Mutations in an antibody Fv against a BrnT family toxin

The target was a BrnT family toxin from Thiotrichales: MKFEWDEAKSLLNLEKHKVSFELAEYLFNDSMLVAIDNRVDYGEMRYIAYSMYDGSLFNIVYTKRSGNIRIISMRKANEREKTKYQAAIKRY

The starting binder was this antibody Fv: VH: QVQLVQSGAEVKKPGASVKVSCKASGYTFTSRGIHWVRQAPGQGLEWMGYIDPKNGEAKYNEKFRGKATMTSDTSASTAYMELSSLRSDDTAVYYCARRDLFYQAAPYWGQGTTVTVSS VL: DIVMTQSPSTLSASVGDRVTITCKASQDIYNFLAWYQQKPGKAPKLLISDATTLQSGVPSRFSGSGSGTEFTLTISSLQPDDFATYFCQQGYIRPFTFGQGTKLEIK

HC and LC mark the binder's heavy and light chains, each numbered sequentially, and residues without either prefix belong to the target. All the structures and outcomes here came from computer prediction, and none was measured.

Let us begin with the site. The target's Asp30 hydrogen-bonded with HC Gly33, HC Tyr50 and LC Arg94. A largely nonpolar strand, Val34 to Ile36, lay against LC Phe32, with LC Tyr30 alongside. Lys64 paired with LC Asp50, HC Phe102 rested nearby, and Tyr92 met the third LC binding loop.

1. The first design combined HC Tyr50Arg, HC Phe102Arg and LC Phe32Tyr, and it ranked far worse than the start. HC Tyr50 had hydrogen-bonded to the Asp30 backbone, HC Phe102 had covered Lys64 and Gly67 to Ile69, and LC Phe32 had covered the strand and Tyr47. Trading two rings for flexible, charged chains plausibly cost packing, but the binder could not be placed reliably, and no single mutation could be blamed.

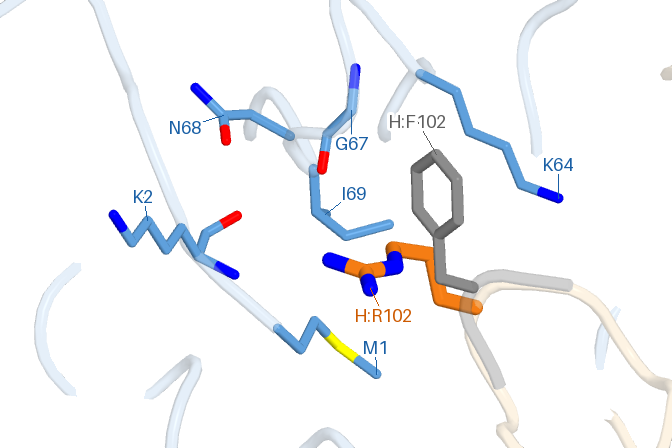
HC Phe102Arg is overlaid on the earlier pose near Lys64, Gly67, Asn68 and Ile69, with the old side chain gray, the new one orange and target residues blue. Each close-up shows one of several predicted models, with close polar atoms joined by dashes; a bond that most other predictions lack is treated as absent in the text.

2. With LC Arg94Asn, predicted binding was essentially unchanged, and the starting design was retained. Arginine had bonded to the Asp30 backbone and leaned on Tyr92, whereas the shorter asparagine only grazed them. The HC Tyr50 hydrogen bond and the contact between LC Phe32 and Ile36 also disappeared. However, Asp30 gained a hydrogen bond from HC His35 and a salt bridge from HC Arg99, which may have compensated.

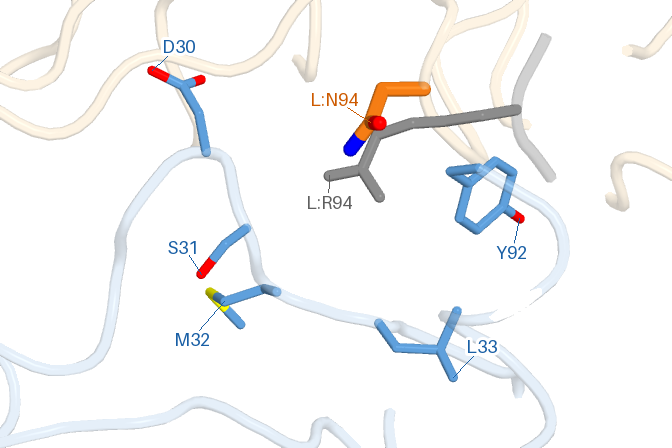
LC Arg94Asn is shown beside the target's Asp30 and Tyr92.

3. Pairing HC Tyr50Arg with HC Phe102Asn gave a design far inferior to the start by the score. The rings that had rested against Asp30 and around Ile69 were gone, and no dependable arrangement of the complex emerged. Since LC Phe32 was intact this time, mutating these two HC positions was enough for a large loss.

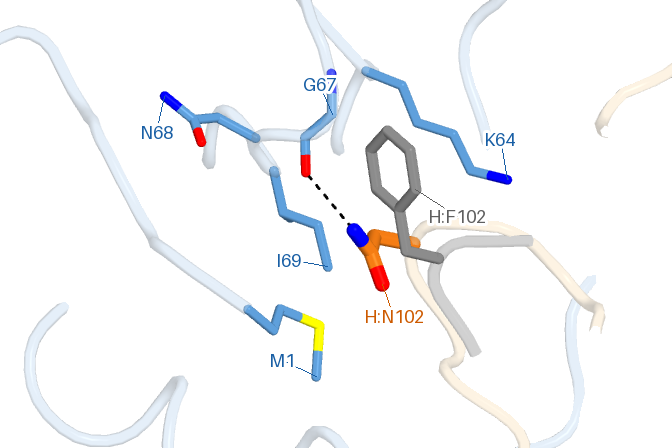
HC Phe102Asn appears among the target's Lys64, Gly67, Asn68 and Ile69.

4. LC Tyr30Thr, LC Asn31Thr and LC Phe32Leu together ranked worse than the start. The original residues had contacted Ile36, Met45, and the strand with Tyr47, respectively. Smaller replacements for the two rings probably covered less of this nonpolar surface, although the new pose was too uncertain to confirm it.

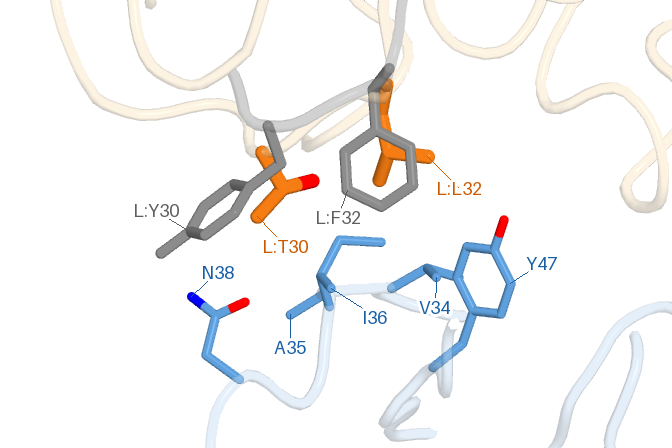
LC Phe32Leu and LC Tyr30Thr are drawn with Val34, Ala35, Ile36 and Tyr47.

5. Next came HC Arg32His with HC Tyr50Val, and predicted binding was greatly reduced from the start. HC Arg32 had only brushed Met1, Phe28 and Asp30, while HC Tyr50 had made a hydrogen bond that a valine side chain cannot. That made the tyrosine the likelier loss, but it was not mutated alone, and the new contacts were unresolved.

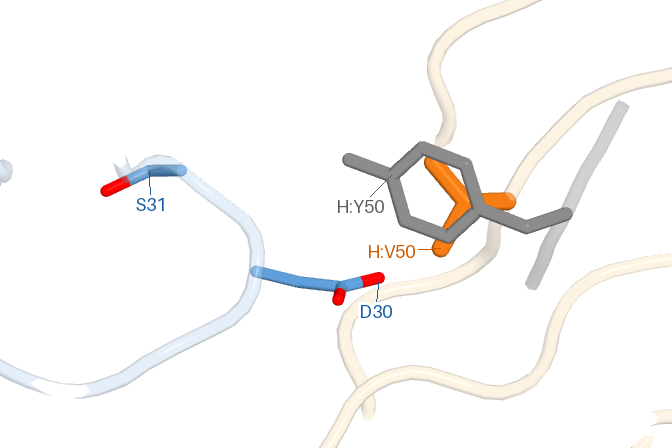
HC Tyr50Val is shown next to the target's Asp30 and Ser31.

6. LC Arg94Leu, on its own, ranked far worse than the start. Leucine's side chain could not replace arginine's hydrogen bond to Asp30, yet asparagine had lost that bond without penalty. Perhaps a branched, nonpolar side chain fitted this spot poorly. With no trustworthy pose, the contacts left the difference unexplained.

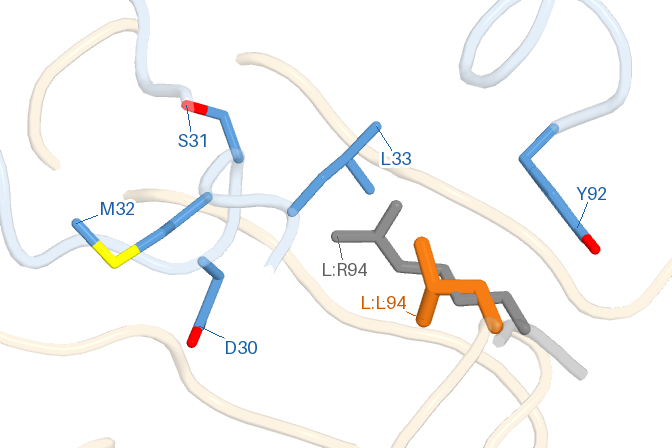
LC Arg94Leu appears with the target's Asp30 to Leu33 and Tyr92.

7. The design carrying HC Gln104Tyr and LC Phe32Ile was inferior to the start by the score. Where glutamine had made only glancing contact, HC Tyr104 pressed against Val34 and hydrogen-bonded to Tyr62. Asp30 also gained HC His35 and HC Arg99 as partners. But LC Ile32 scarcely reached Val34, and losing the ring's broad contact with the strand and Tyr47 may have outweighed those gains.

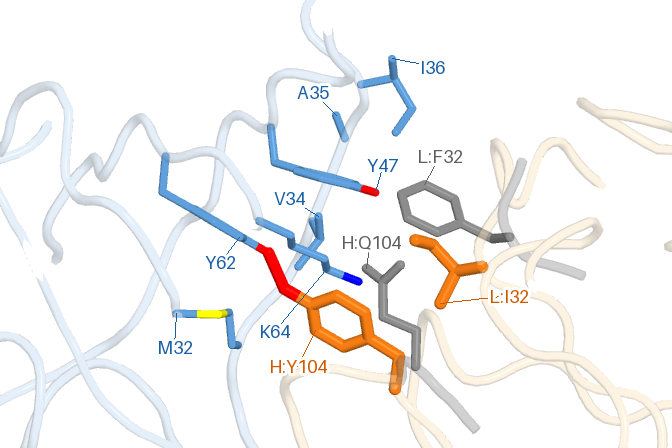
HC Gln104Tyr and LC Phe32Ile are shown around Val34, Ile36, Tyr47 and Tyr62.

8. HC Phe102Ala alone reduced predicted binding relative to the start. Phenylalanine had supplied both a backbone hydrogen bond to Lys64 and packing around Gly67 to Ile69. The new pose was uncertain, but a methyl group presumably offered little in exchange for the ring.

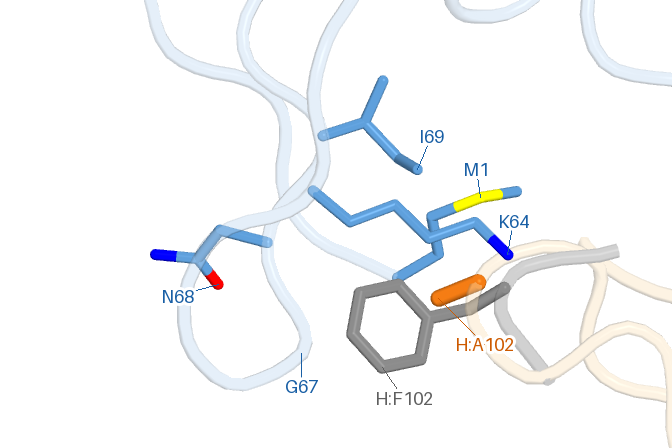
HC Phe102Ala is drawn beside Lys64, Gly67, Asn68 and Ile69.

9. HC Arg32Met with LC Arg94Pro ranked better than the start and became the best design so far. HC Met32 only skimmed Phe28 to Asp30. LC Pro94 gave up the bond to Asp30 but stayed against Tyr92 and added a backbone hydrogen bond to it. Meanwhile, HC His35 bonded to Asp30, and LC Tyr30 reached Ala35. Proline restricts the backbone and may have steadied its loop, though its own share of the gain was not established.

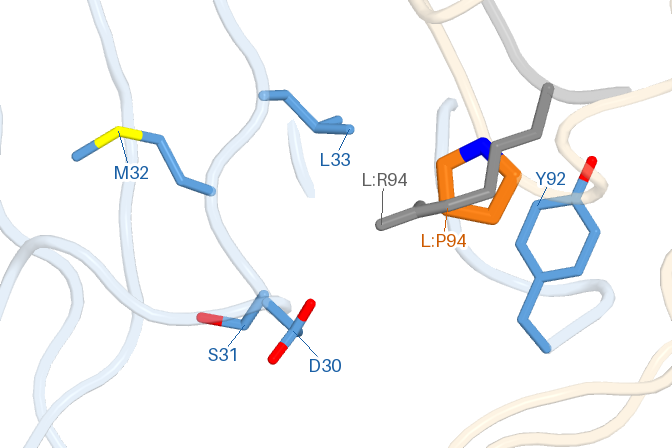
LC Arg94Pro is shown near the target's Asp30, Leu33 and Tyr92.

10. With HC Met32Arg, LC Tyr30Ser and LC Thr53Ile, predicted binding was reduced compared with design 9. The small serine lost tyrosine's hold on Ala35 and Ile36, again suggesting that this strand suited a ring. HC Arg32 settled against Met1 while HC Leu101 lost that contact, and neither residue at LC position 53 consistently met the target.

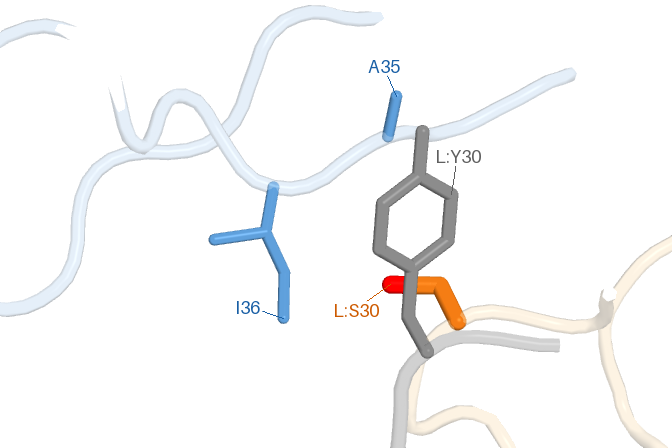
LC Tyr30Ser appears beside the target's Ala35 and Ile36.

11. HC Met32Arg was then made alone, and it ranked worse than design 9. Arginine lay against Met1, whereas methionine had made only faint contacts, so the contacts did not explain the result. Still, this reversal isolated a preference for HC Met32 when LC Pro94 was present.

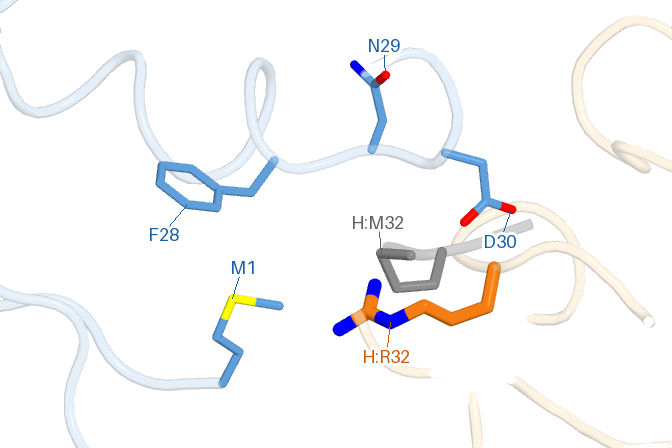
HC Met32Arg is drawn with the target's Met1, Phe28, Asn29 and Asp30.

12. HC Phe102Glu, HC Gln104Leu and LC Ile93Leu produced a design superior to design 9 by the score, and all three were carried forward. The leucines turned marginal contacts into nonpolar packing, HC Leu104 on Val34 and LC Leu93 on Leu33. HC Glu102 lost the ring's packing but kept the backbone bond to Lys64. Its negative charge may have suited that lysine, although no salt bridge appeared. Elsewhere, Met1 exchanged HC Leu101 for HC Met32, and HC Asp52 came close to the similarly charged Asp30. The credit belonged to the combination.

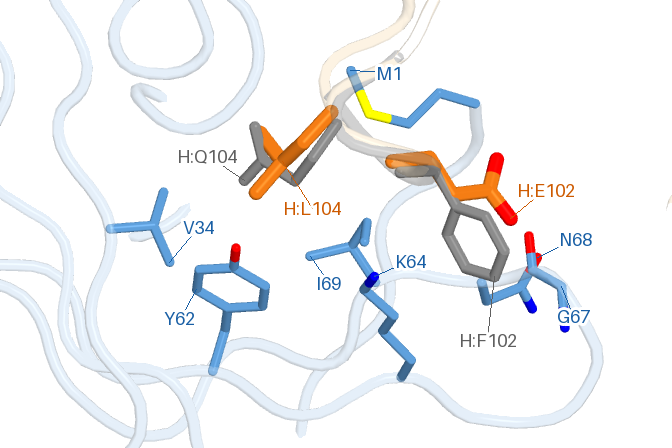
HC Phe102Glu and HC Gln104Leu are shown with Val34, Tyr62, Lys64 and Ile69.

13. Adding HC Gly33Glu and HC Asp52Gly greatly reduced predicted binding from design 12. One mutation removed an acid near Asp30, but the other put a larger acid where glycine's backbone had bonded to that very residue. Crowding and charge repulsion were plausible causes, although the complex could not be modelled with confidence and neither mutation was isolated.

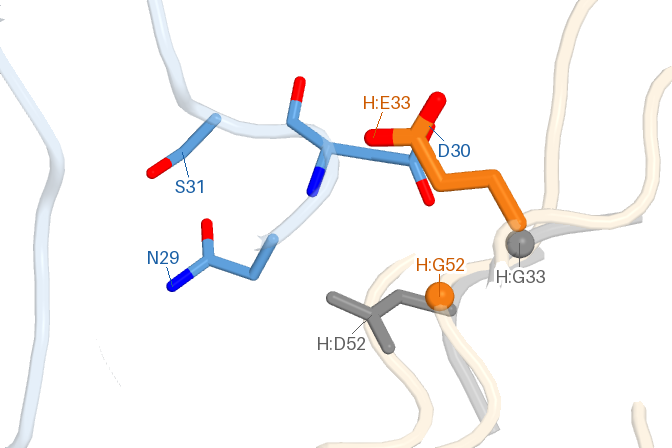
HC Gly33Glu and HC Asp52Gly are overlaid on the earlier pose near Asn29, Asp30 and Ser31.

14. LC Phe96Tyr improved predicted binding over design 12, giving a new best design so far. Phenylalanine had made no lasting target contact, and tyrosine only just reached the target's Met32 and Leu33. Across the interface, HC Asp52 now rested against Asp30 and hydrogen-bonded to its backbone. The added hydroxyl may therefore have acted indirectly, by adjusting how the binder sat.

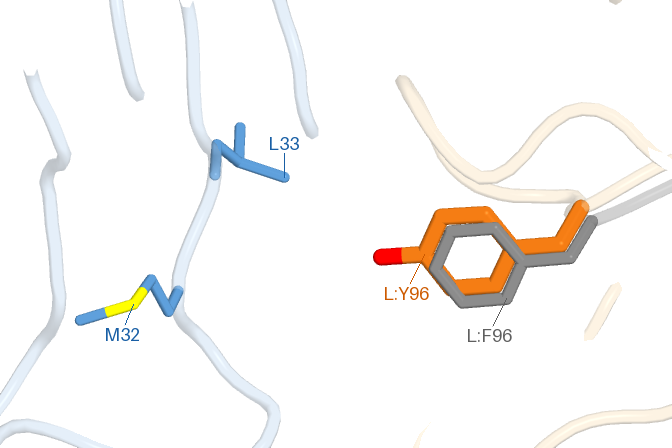
LC Phe96Tyr appears next to the target's Met32 and Leu33.

15. HC Glu102Ala, LC Thr53Ile and LC Leu93Ile together ranked far worse than design 14. HC Ala102 kept the backbone bond to Lys64 and touched Ile69, while LC Ile53 made no steady contact. LC Ile93 left Leu33 and merely grazed Tyr92. HC Met32 also lost Met1, and HC Asp52 lost its bond to Asp30, suggesting a wider shift that could not be assigned to one mutation.

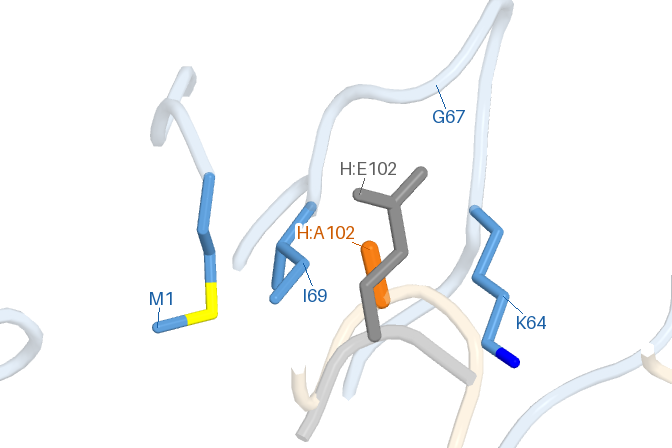
HC Glu102Ala is shown with the target's Lys64, Gly67 and Ile69.

The best overall was design 14, which ranked far better than the start and had a confidently predicted interface. It carried HC Arg32Met, HC Phe102Glu, HC Gln104Leu, LC Ile93Leu, LC Arg94Pro and LC Phe96Tyr.

Its sequence was: VH: QVQLVQSGAEVKKPGASVKVSCKASGYTFTSMGIHWVRQAPGQGLEWMGYIDPKNGEAKYNEKFRGKATMTSDTSASTAYMELSSLRSDDTAVYYCARRDLEYLAAPYWGQGTTVTVSS VL: DIVMTQSPSTLSASVGDRVTITCKASQDIYNFLAWYQQKPGKAPKLLISDATTLQSGVPSRFSGSGSGTEFTLTISSLQPDDFATYFCQQGYLPPYTFGQGTKLEIK

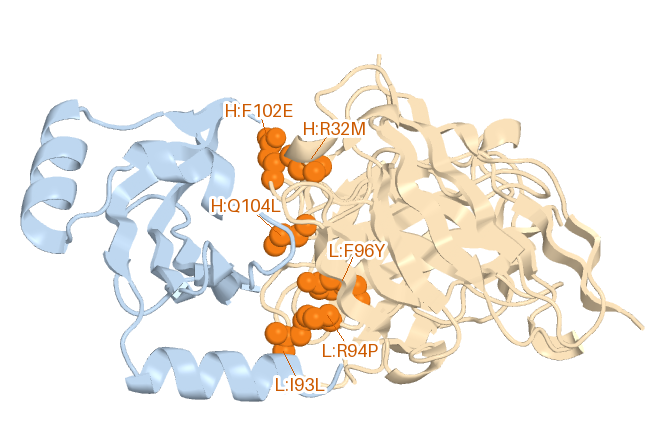
The whole final complex is shown with the target pale blue, the binder pale orange and side chains that differ from the start as orange spheres.

So what did this target want? Around Asp30, the predictions favored designs with hydrogen-bonding partners: a small HC Gly33, together with HC His35, HC Tyr50 and HC Asp52. Along Leu33 to Ile36, they favored rings at LC 30 and 32 and, as part of a combination, leucines at LC 93 and HC 104. Lys64 was held by LC Asp50 and the backbone of HC Glu102, while Tyr92 rested on prolines at LC 94 and 95. Single mutations supported methionine over arginine at HC 32 and tyrosine over phenylalanine at LC 96.

The predictions disfavored leucine at LC 94 and alanine in place of phenylalanine at HC 102. On the weaker evidence of combined mutations, they also argued against replacing HC Tyr50, putting glutamate at HC 33, or shrinking the LC rings that covered the strand.